Designing a minibinder for a Protofrankia cupin

The target is a Cupin 2 conserved barrel domain protein from Protofrankia.

Target sequence: MHVSVTAGTALPHDVEATLVRQGLRPYRWSAGPGEIFDEHTHAQHKVLFCVNGKIIFRVGGTDWPMRPGDRLDLPANTRHEAIAGPAGATCVEAFLPATGPQPGDVSV

Starting binder sequence: QQQQQLEQQQQEIIDYLERQEPKLSEADRKLIREMIEILRRNPILDDIDDQYELLDLKEKLPEKKRKGLKKFFV

The predicted pose of the binder on its target:
Amino acid sequence: MHVSVTAGTALPHDVEATLVRQGLRPYRWSAGPGEIFDEHTHAQHKVLFCVNGKIIFRVGGTDWPMRPGDRLDLPANTRHEAIAGPAGATCVEAFLPATGPQPGDVSV
Amino acid sequence: QQQQQLEQQQQEIIDYLERQEPKLSEADRKLIREMIEILRRNPILDDIDDQYELLDLKEKLPEKKRKGLKKFFV
Repeated sequence: MHVSVTAGTALPHDVEATLVRQGLRPYRWSAGPGEIFDEHTHAQHKVLFCVNGKIIFRVGGTDWPMRPGDRLDLPANTRHEAIAGPAGATCVEAFLPATGPQPGDVSV
Repeated sequence: QQQQQLEQQQQEIIDYLERQEPKLSEADRKLIREMIEILRRNPILDDIDDQYELLDLKEKLPEKKRKGLKKFFV
């Protein structure tokens, strides 16, 4: 599995409700203008949706820009950092269990 | 190597939390101790239930303390 950003055409009215129906626990957060998140990692695969604003994730020196509707897949144990755009960003994310929904089972 | 990176990151979180404990109310110190307990029992945080329990506890902390932890959950 590699880091990827998948473009979307439209977000559902309630991204969280859609993810809950798919067996995931969504977590919504916002970043202020230009807010920087230093490099870190987590043991679970993360799916993340940009729902407002813009944010750039950097993985291994490669930038992955996101705008509303875009989906990021971060494989387990992938080090990443991020910077929010000049108007900030709002994202909804969820961790995938090792034995539950797989990345291909997740859609909004 | 991935395990060592996760263990180092969790130790950074523990170190941050320990610096906050003397400055907090008794209720918030209890939250901090519960978070540290999770991190010590699962140093790579590979149990998704522990990951979400840690997130839930973080969200109960005052905003100023949550801000110092934000990157670890993004």

All structures and outcomes here are predicted rather than measured, so real binding may differ.

1. What does E59Q do to affinity, given that Glu59 in the binder's third helix hydrogen-bonds to the target's Tyr27? The prediction is that it lowers it, so the starting design remains the reference, our best so far. Gln59 keeps the bond and also rests against the ring, so the contacts don't explain the loss.

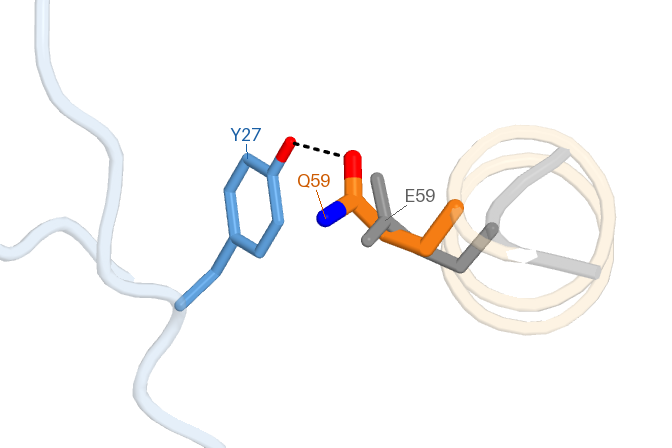
E59Q beside the target's Tyr27, with the old side chain in gray, the new in orange and the target in blue. Only one of the repeated predictions is pictured each time, with dashes for its possible hydrogen bonds; the text goes by what most predictions agree on, which may be fewer bonds.

2. The binder's Gln2, in helix 1, touches the target's Asn77, while Lys70, in helix 4, meets the target's Ser30 backbone, Glu35 and Phe37. Does binding drop with Q2P+K70R? No, predicted binding holds about steady, and the reference stays. Pro2 still touches Asn77, and Arg70, also positive, repeats lysine's hydrogen bond, salt bridge and packing.

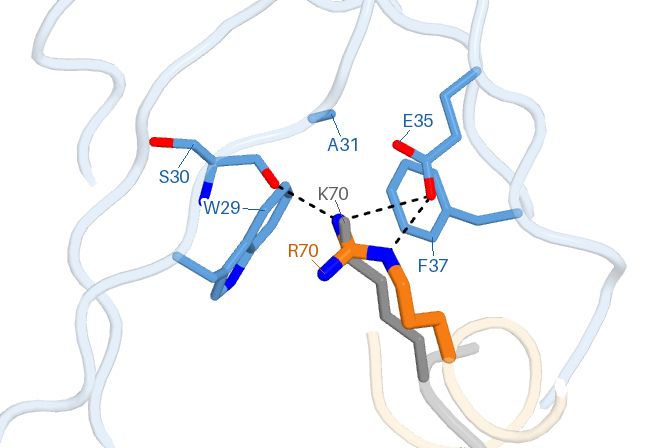
K70R with the target's Ser30, Glu35 and Phe37.

3. Val74, the binder's last residue, lies against the target's Trp29 and Phe37, and its backbone bonds to the target's His40, Lys46 and His80. Is binding better or worse with V74E? Worse, the prediction says. Glu74 reaches the target's Tyr27 but loses the His80 bond. A charged side chain probably sits poorly among these aromatic rings.

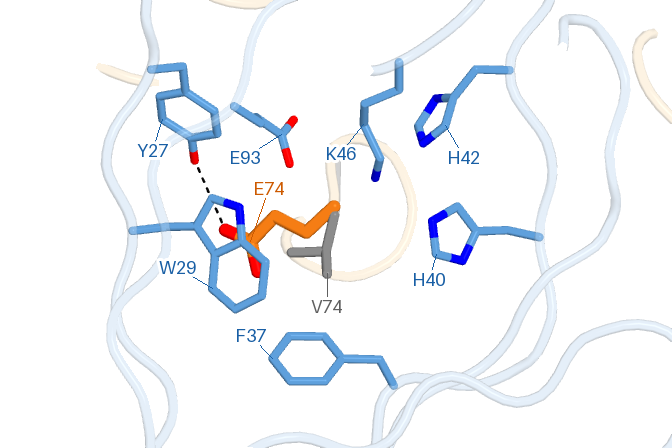
V74E among the target's Tyr27, Trp29, Phe37, His40 and Lys46.

4. The binder's Gln51, in helix 3, leans on the target's Gln44 and Phe95. True or false: Q51L would outperform the reference? True, it is predicted to bind better and becomes the new reference. Leu51 has the same neighbors, and the binder's Val74 now also touches the target's Phe57. Nonpolar leucine likely suits the Phe95 ring better than an amide does.

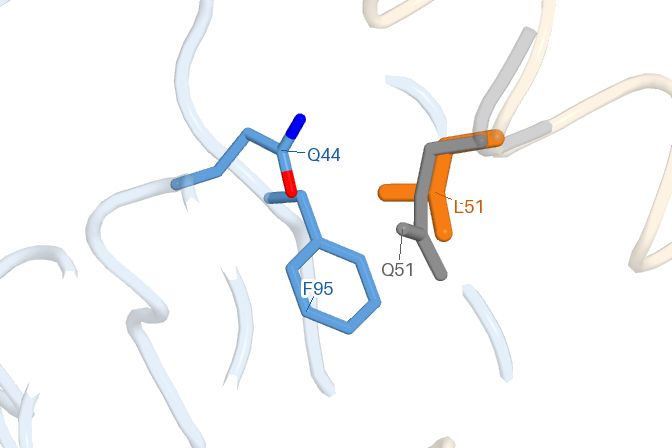
Q51L beside the target's Gln44 and Phe95.

5. In this new reference, the binder's Glu59 both bonds to and rests against the target's Tyr27. What should we expect from E59Q now? Weaker predicted binding, so it is left behind. Gln59 retains both contacts. Perhaps a charged carboxylate accepts the tyrosine's hydrogen bond more strongly than a neutral amide.

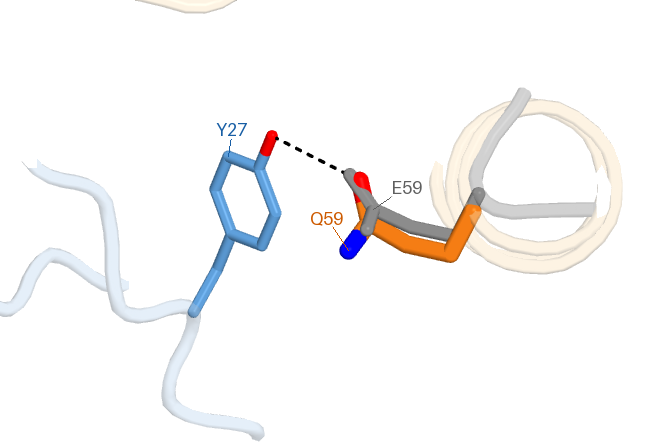
E59Q next to the target's Tyr27.

6. The binder's Glu26, in helix 2, has no lasting target contact, while its Lys58, in helix 3, hydrogen-bonds to the target's Tyr27. What does E26P+K58S do to affinity? It leaves computed affinity about the same and is not kept. Neither new residue holds on to the target, which suggests that the Lys58 bond is dispensable.

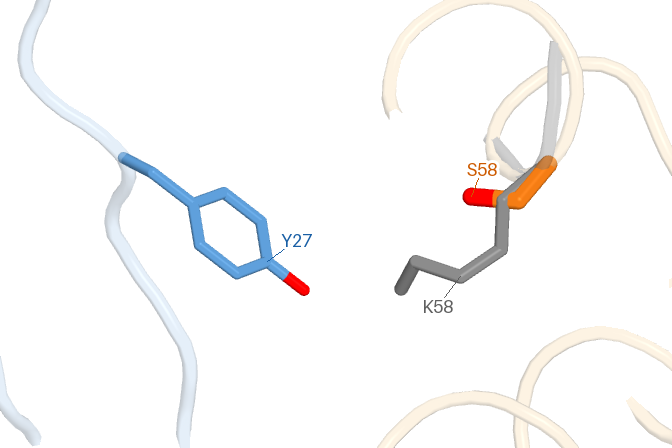
K58S with the target's Tyr27.

7. Consider K70R alone, at the binder lysine that meets the target's Ser30, Glu35 and Phe37. Does binding drop? Yes, it is predicted to drop. Arg70 makes the same kinds of contact with all three, leaving no evident cause. Its tie in variant 2 came alongside Q2P and on an earlier reference.

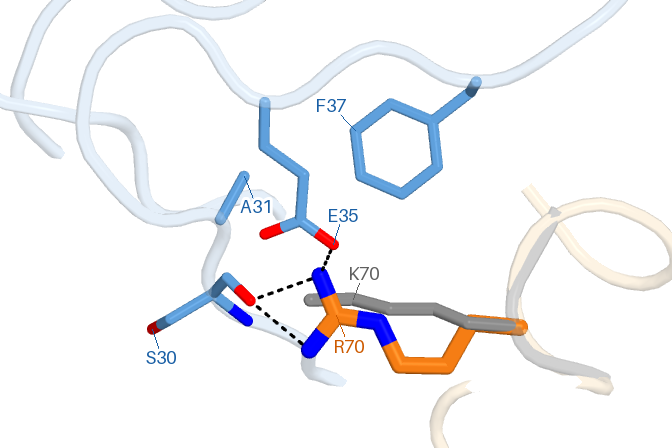
K70R near the target's Ser30, Ala31, Glu35 and Phe37.

8. The binder's Leu55, in helix 3, presses against the target's Tyr27. Does binding get better or worse with L55A? Far worse, by prediction. The binder can no longer be placed reliably on the target. Alanine's lone methyl group is probably too small to cover the tyrosine ring.

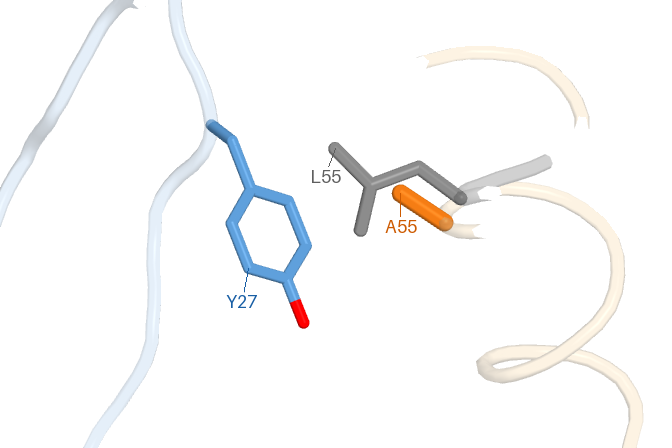
L55A beside the target's Tyr27.

9. The binder's Asp46, in a loop, grazes the target's Ala43 and Gln44, and its Glu59 bonds to the target's Tyr27. True or false: D46E+E59L would beat the reference? False, modelled binding is far worse, with no trustworthy placement. Leucine's side chain cannot hydrogen-bond to Tyr27, a plausible cause, but neither mutation is tested alone.

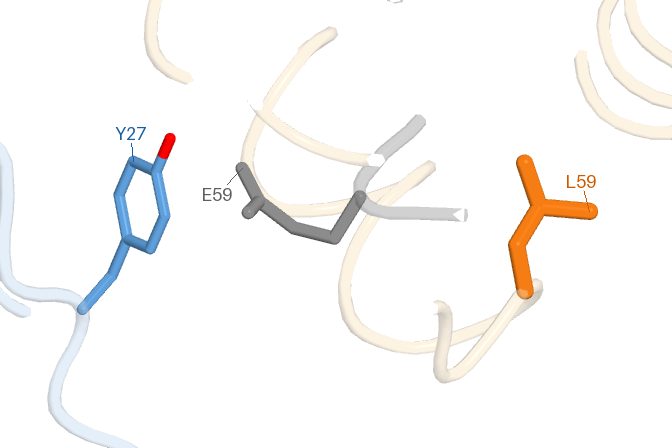
E59L with the target's Tyr27, the variant laid onto the earlier design's pose.

10. The binder's Gln2 touches the target's Asn77, and its Leu55 lies against the target's Tyr27. What would you expect Q2P+L55I to do, if anything? It strengthens predicted binding, and both mutations join Q51L in the reference. Pro2 and Ile55 keep those partners, and the binder's Val74 backbone gains a bond to the target's His42. Isoleucine may fit the ring better, or proline may steady the start of helix 1, but the credit cannot be divided.

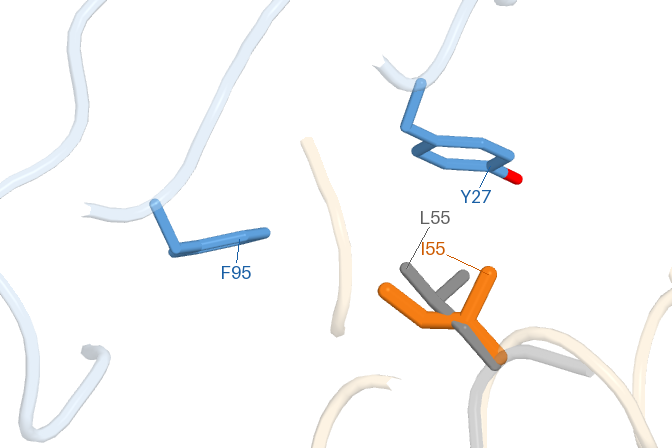
L55I with the target's Tyr27 and Phe95.

11. The binder's Gln5, in helix 1, rests on the target's Arg79. What does Q5E do to affinity? It leaves predicted affinity essentially unchanged and is not adopted. Glu5 adds a salt bridge to Arg79, but such pairs often gain little because water competes for both charges.

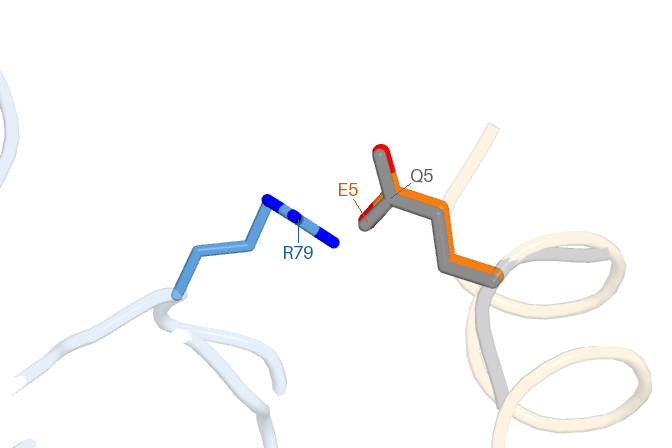
Q5E beside the target's Arg79.

12. The binder's Phe73, in helix 4, lightly brushes the target's Tyr27, Trp29, His42, Lys46, Glu93 and Phe95. Does binding fall with F73L? Yes, computed binding falls. Leu73 skims only Tyr27, His42 and Glu93, and the binder's Val74 loses the target's Phe57 and His80. The large ring may help seat the binder's tail.

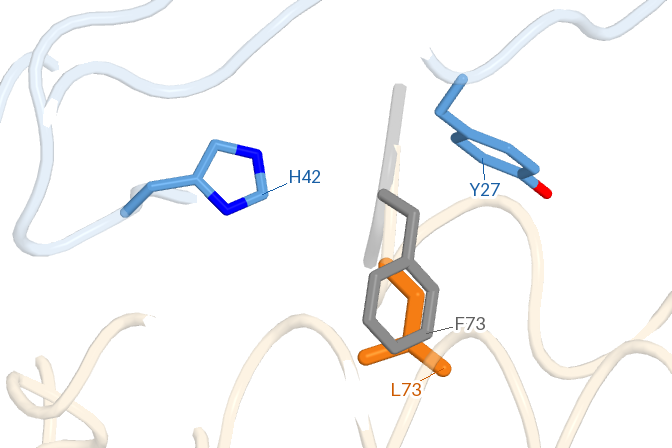
F73L with the target's Tyr27 and His42.

13. Is binding better or worse with R29Q, at a binder position in helix 2 that makes no stable target contact? Most likely neither, according to the prediction, so the reference stands. Gln29 also stays off the interface, which probably explains the tie.

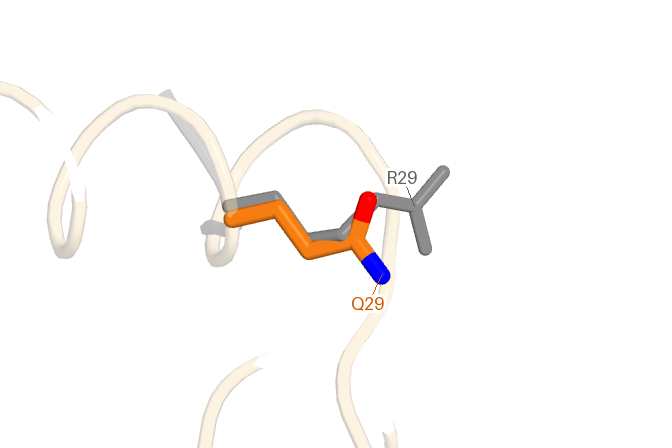
R29Q, with no target residue near enough to draw.

14. Next door, the binder's Lys30 also lacks a regular partner on the target. True or false: K30A would outperform the reference? False, the two are predicted to tie, and lysine stays. Alanine favors helices, but Ala30 adds nothing to the interface.

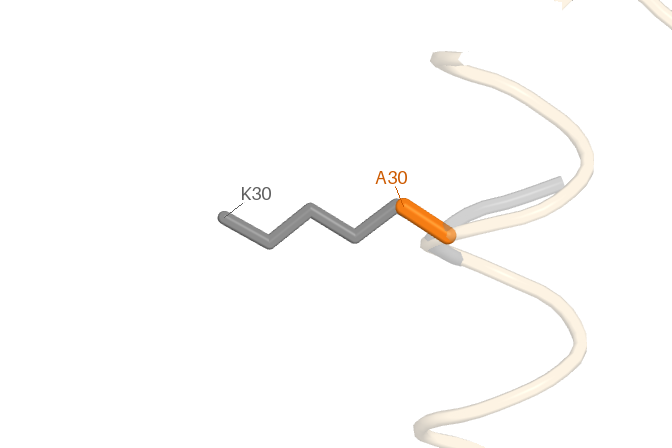
K30A, with no target residue within drawing range.

15. The binder's Gln1 has no persistent target contact, while its Gln5 touches the target's Arg79. What should Q1S+Q5E do to binding strength? Next to nothing, as modelled, so neither is carried forward. Ser1 finds no partner, and Glu5 again bridges to Arg79 without apparent benefit.

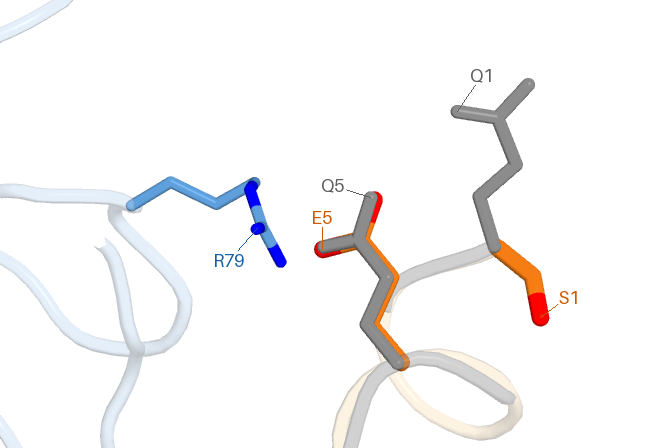
Q1S+Q5E with the target's Arg79.

16. The binder's Phe72, in helix 4, hydrogen-bonds through its backbone to the target's His42. What does F72Q do to affinity? It lowers predicted affinity sharply. Gln72 loses that bond and only grazes the target's His40, while the binder's Val74 slips off the target's Phe57. Glutamine has the same backbone atoms, so the ring probably holds this segment in position.

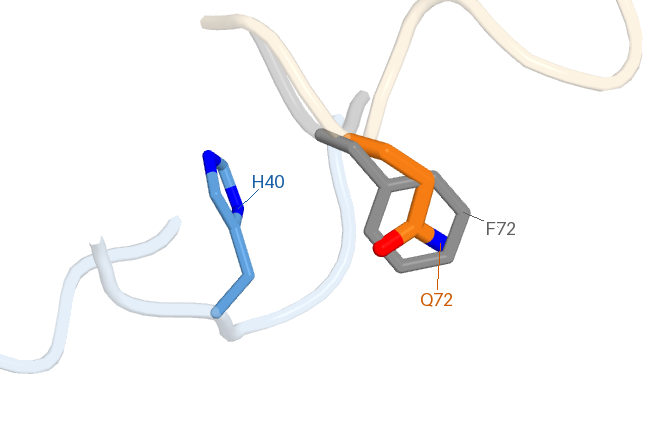
F72Q near the target's His40.

17. The binder's Lys58 bonds to the target's Tyr27, which the binder's Phe73 also brushes. Does binding drop with K58E+F73V? Yes, it is expected to drop. Glu58 loses the bond. Val73 contacts Tyr27 and makes a backbone bond to the target's Lys46, but the binder's Lys71 leaves the target's Phe37 and Asp38, and its Val74 loses the target's His42. As with F73L, a smaller residue may unsettle the tail, though K58E could contribute.

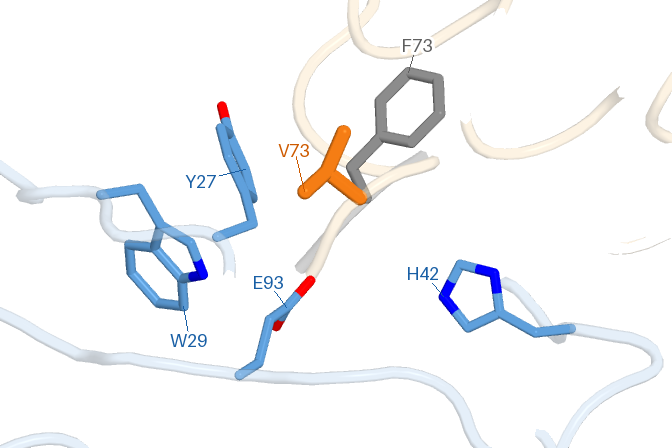
F73V among the target's Tyr27, Trp29, His42 and Glu93.

18. In the binder's helix 3, Asp56 forms a salt bridge with the target's Arg25, and Glu59 bonds to the target's Tyr27. Is binding better or worse with D56E+E59K? Worse, as predicted. Glu56 loses the bridge, although the binder's Asp49 picks one up, and Lys59 touches Tyr27 without bonding. Either lost interaction could be responsible.

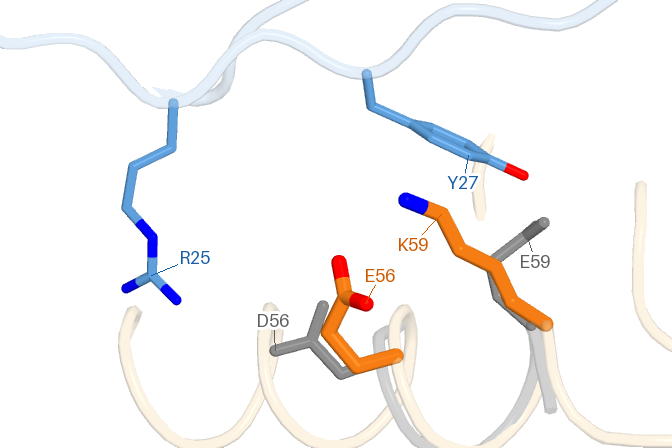
D56E+E59K with the target's Arg25 and Tyr27.

19. The binder's Asp15, in helix 1, makes no consistent target contact. True or false: D15E would beat the reference? False, predicted binding is about equal, and the reference stays. Glu15 keeps the charge and likewise has no partner, probably leaving the interface undisturbed.

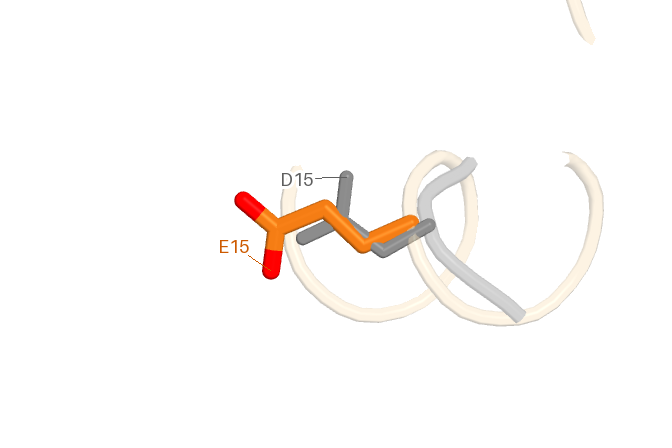
D15E, with no target residue close enough to show.

The best design is variant 10, which carries Q2P+Q51L+L55I. It is predicted to bind far better than the starting design, and its interface is modelled with confidence.

Final binder sequence: QPQQQLEQQQQEIIDYLERQEPKLSEADRKLIREMIEILRRNPILDDIDDLYELIDLKEKLPEKKRKGLKKFFV

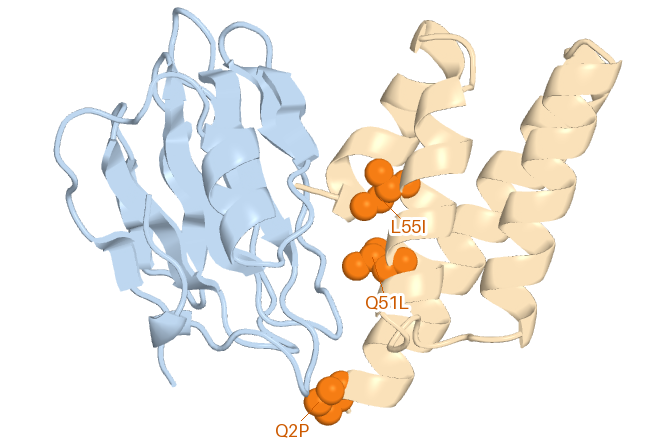
The final complex, with the target in pale blue, the binder in pale orange and the mutated side chains as orange spheres.

So what does this target want? Along the binder's helix 3, the predictions favor sizeable nonpolar side chains facing aromatic rings: Leu51 against the target's Phe95, and Ile55 against its Tyr27. Around them, the binder's Ile48 and Tyr52 also meet Phe95, and its Asp56 pairs with the target's Arg25, though none of these three is varied alone. At binder position 59, glutamate does better than glutamine as a partner for Tyr27.

At the binder's tail, the predictions favor Lys70 beside the target's Glu35, aromatic Phe72 and Phe73, and nonpolar Val74 against the target's Trp29 and Phe37. These side chains seem to position the backbone for bonds to the target's His40, His42, Lys46 and His80. In helix 1, the binder's Leu6 and Gln9 line the target loop from His40 to Ala43, and its Pro2 touches the target's Asn77.

The predictions argue against shrinking binder position 55 to alanine, removing either tail ring, charging the side chain at position 74 or giving up the acid at 59. An extra salt bridge to the target's Arg79 and mutations away from the interface bring no predicted gain.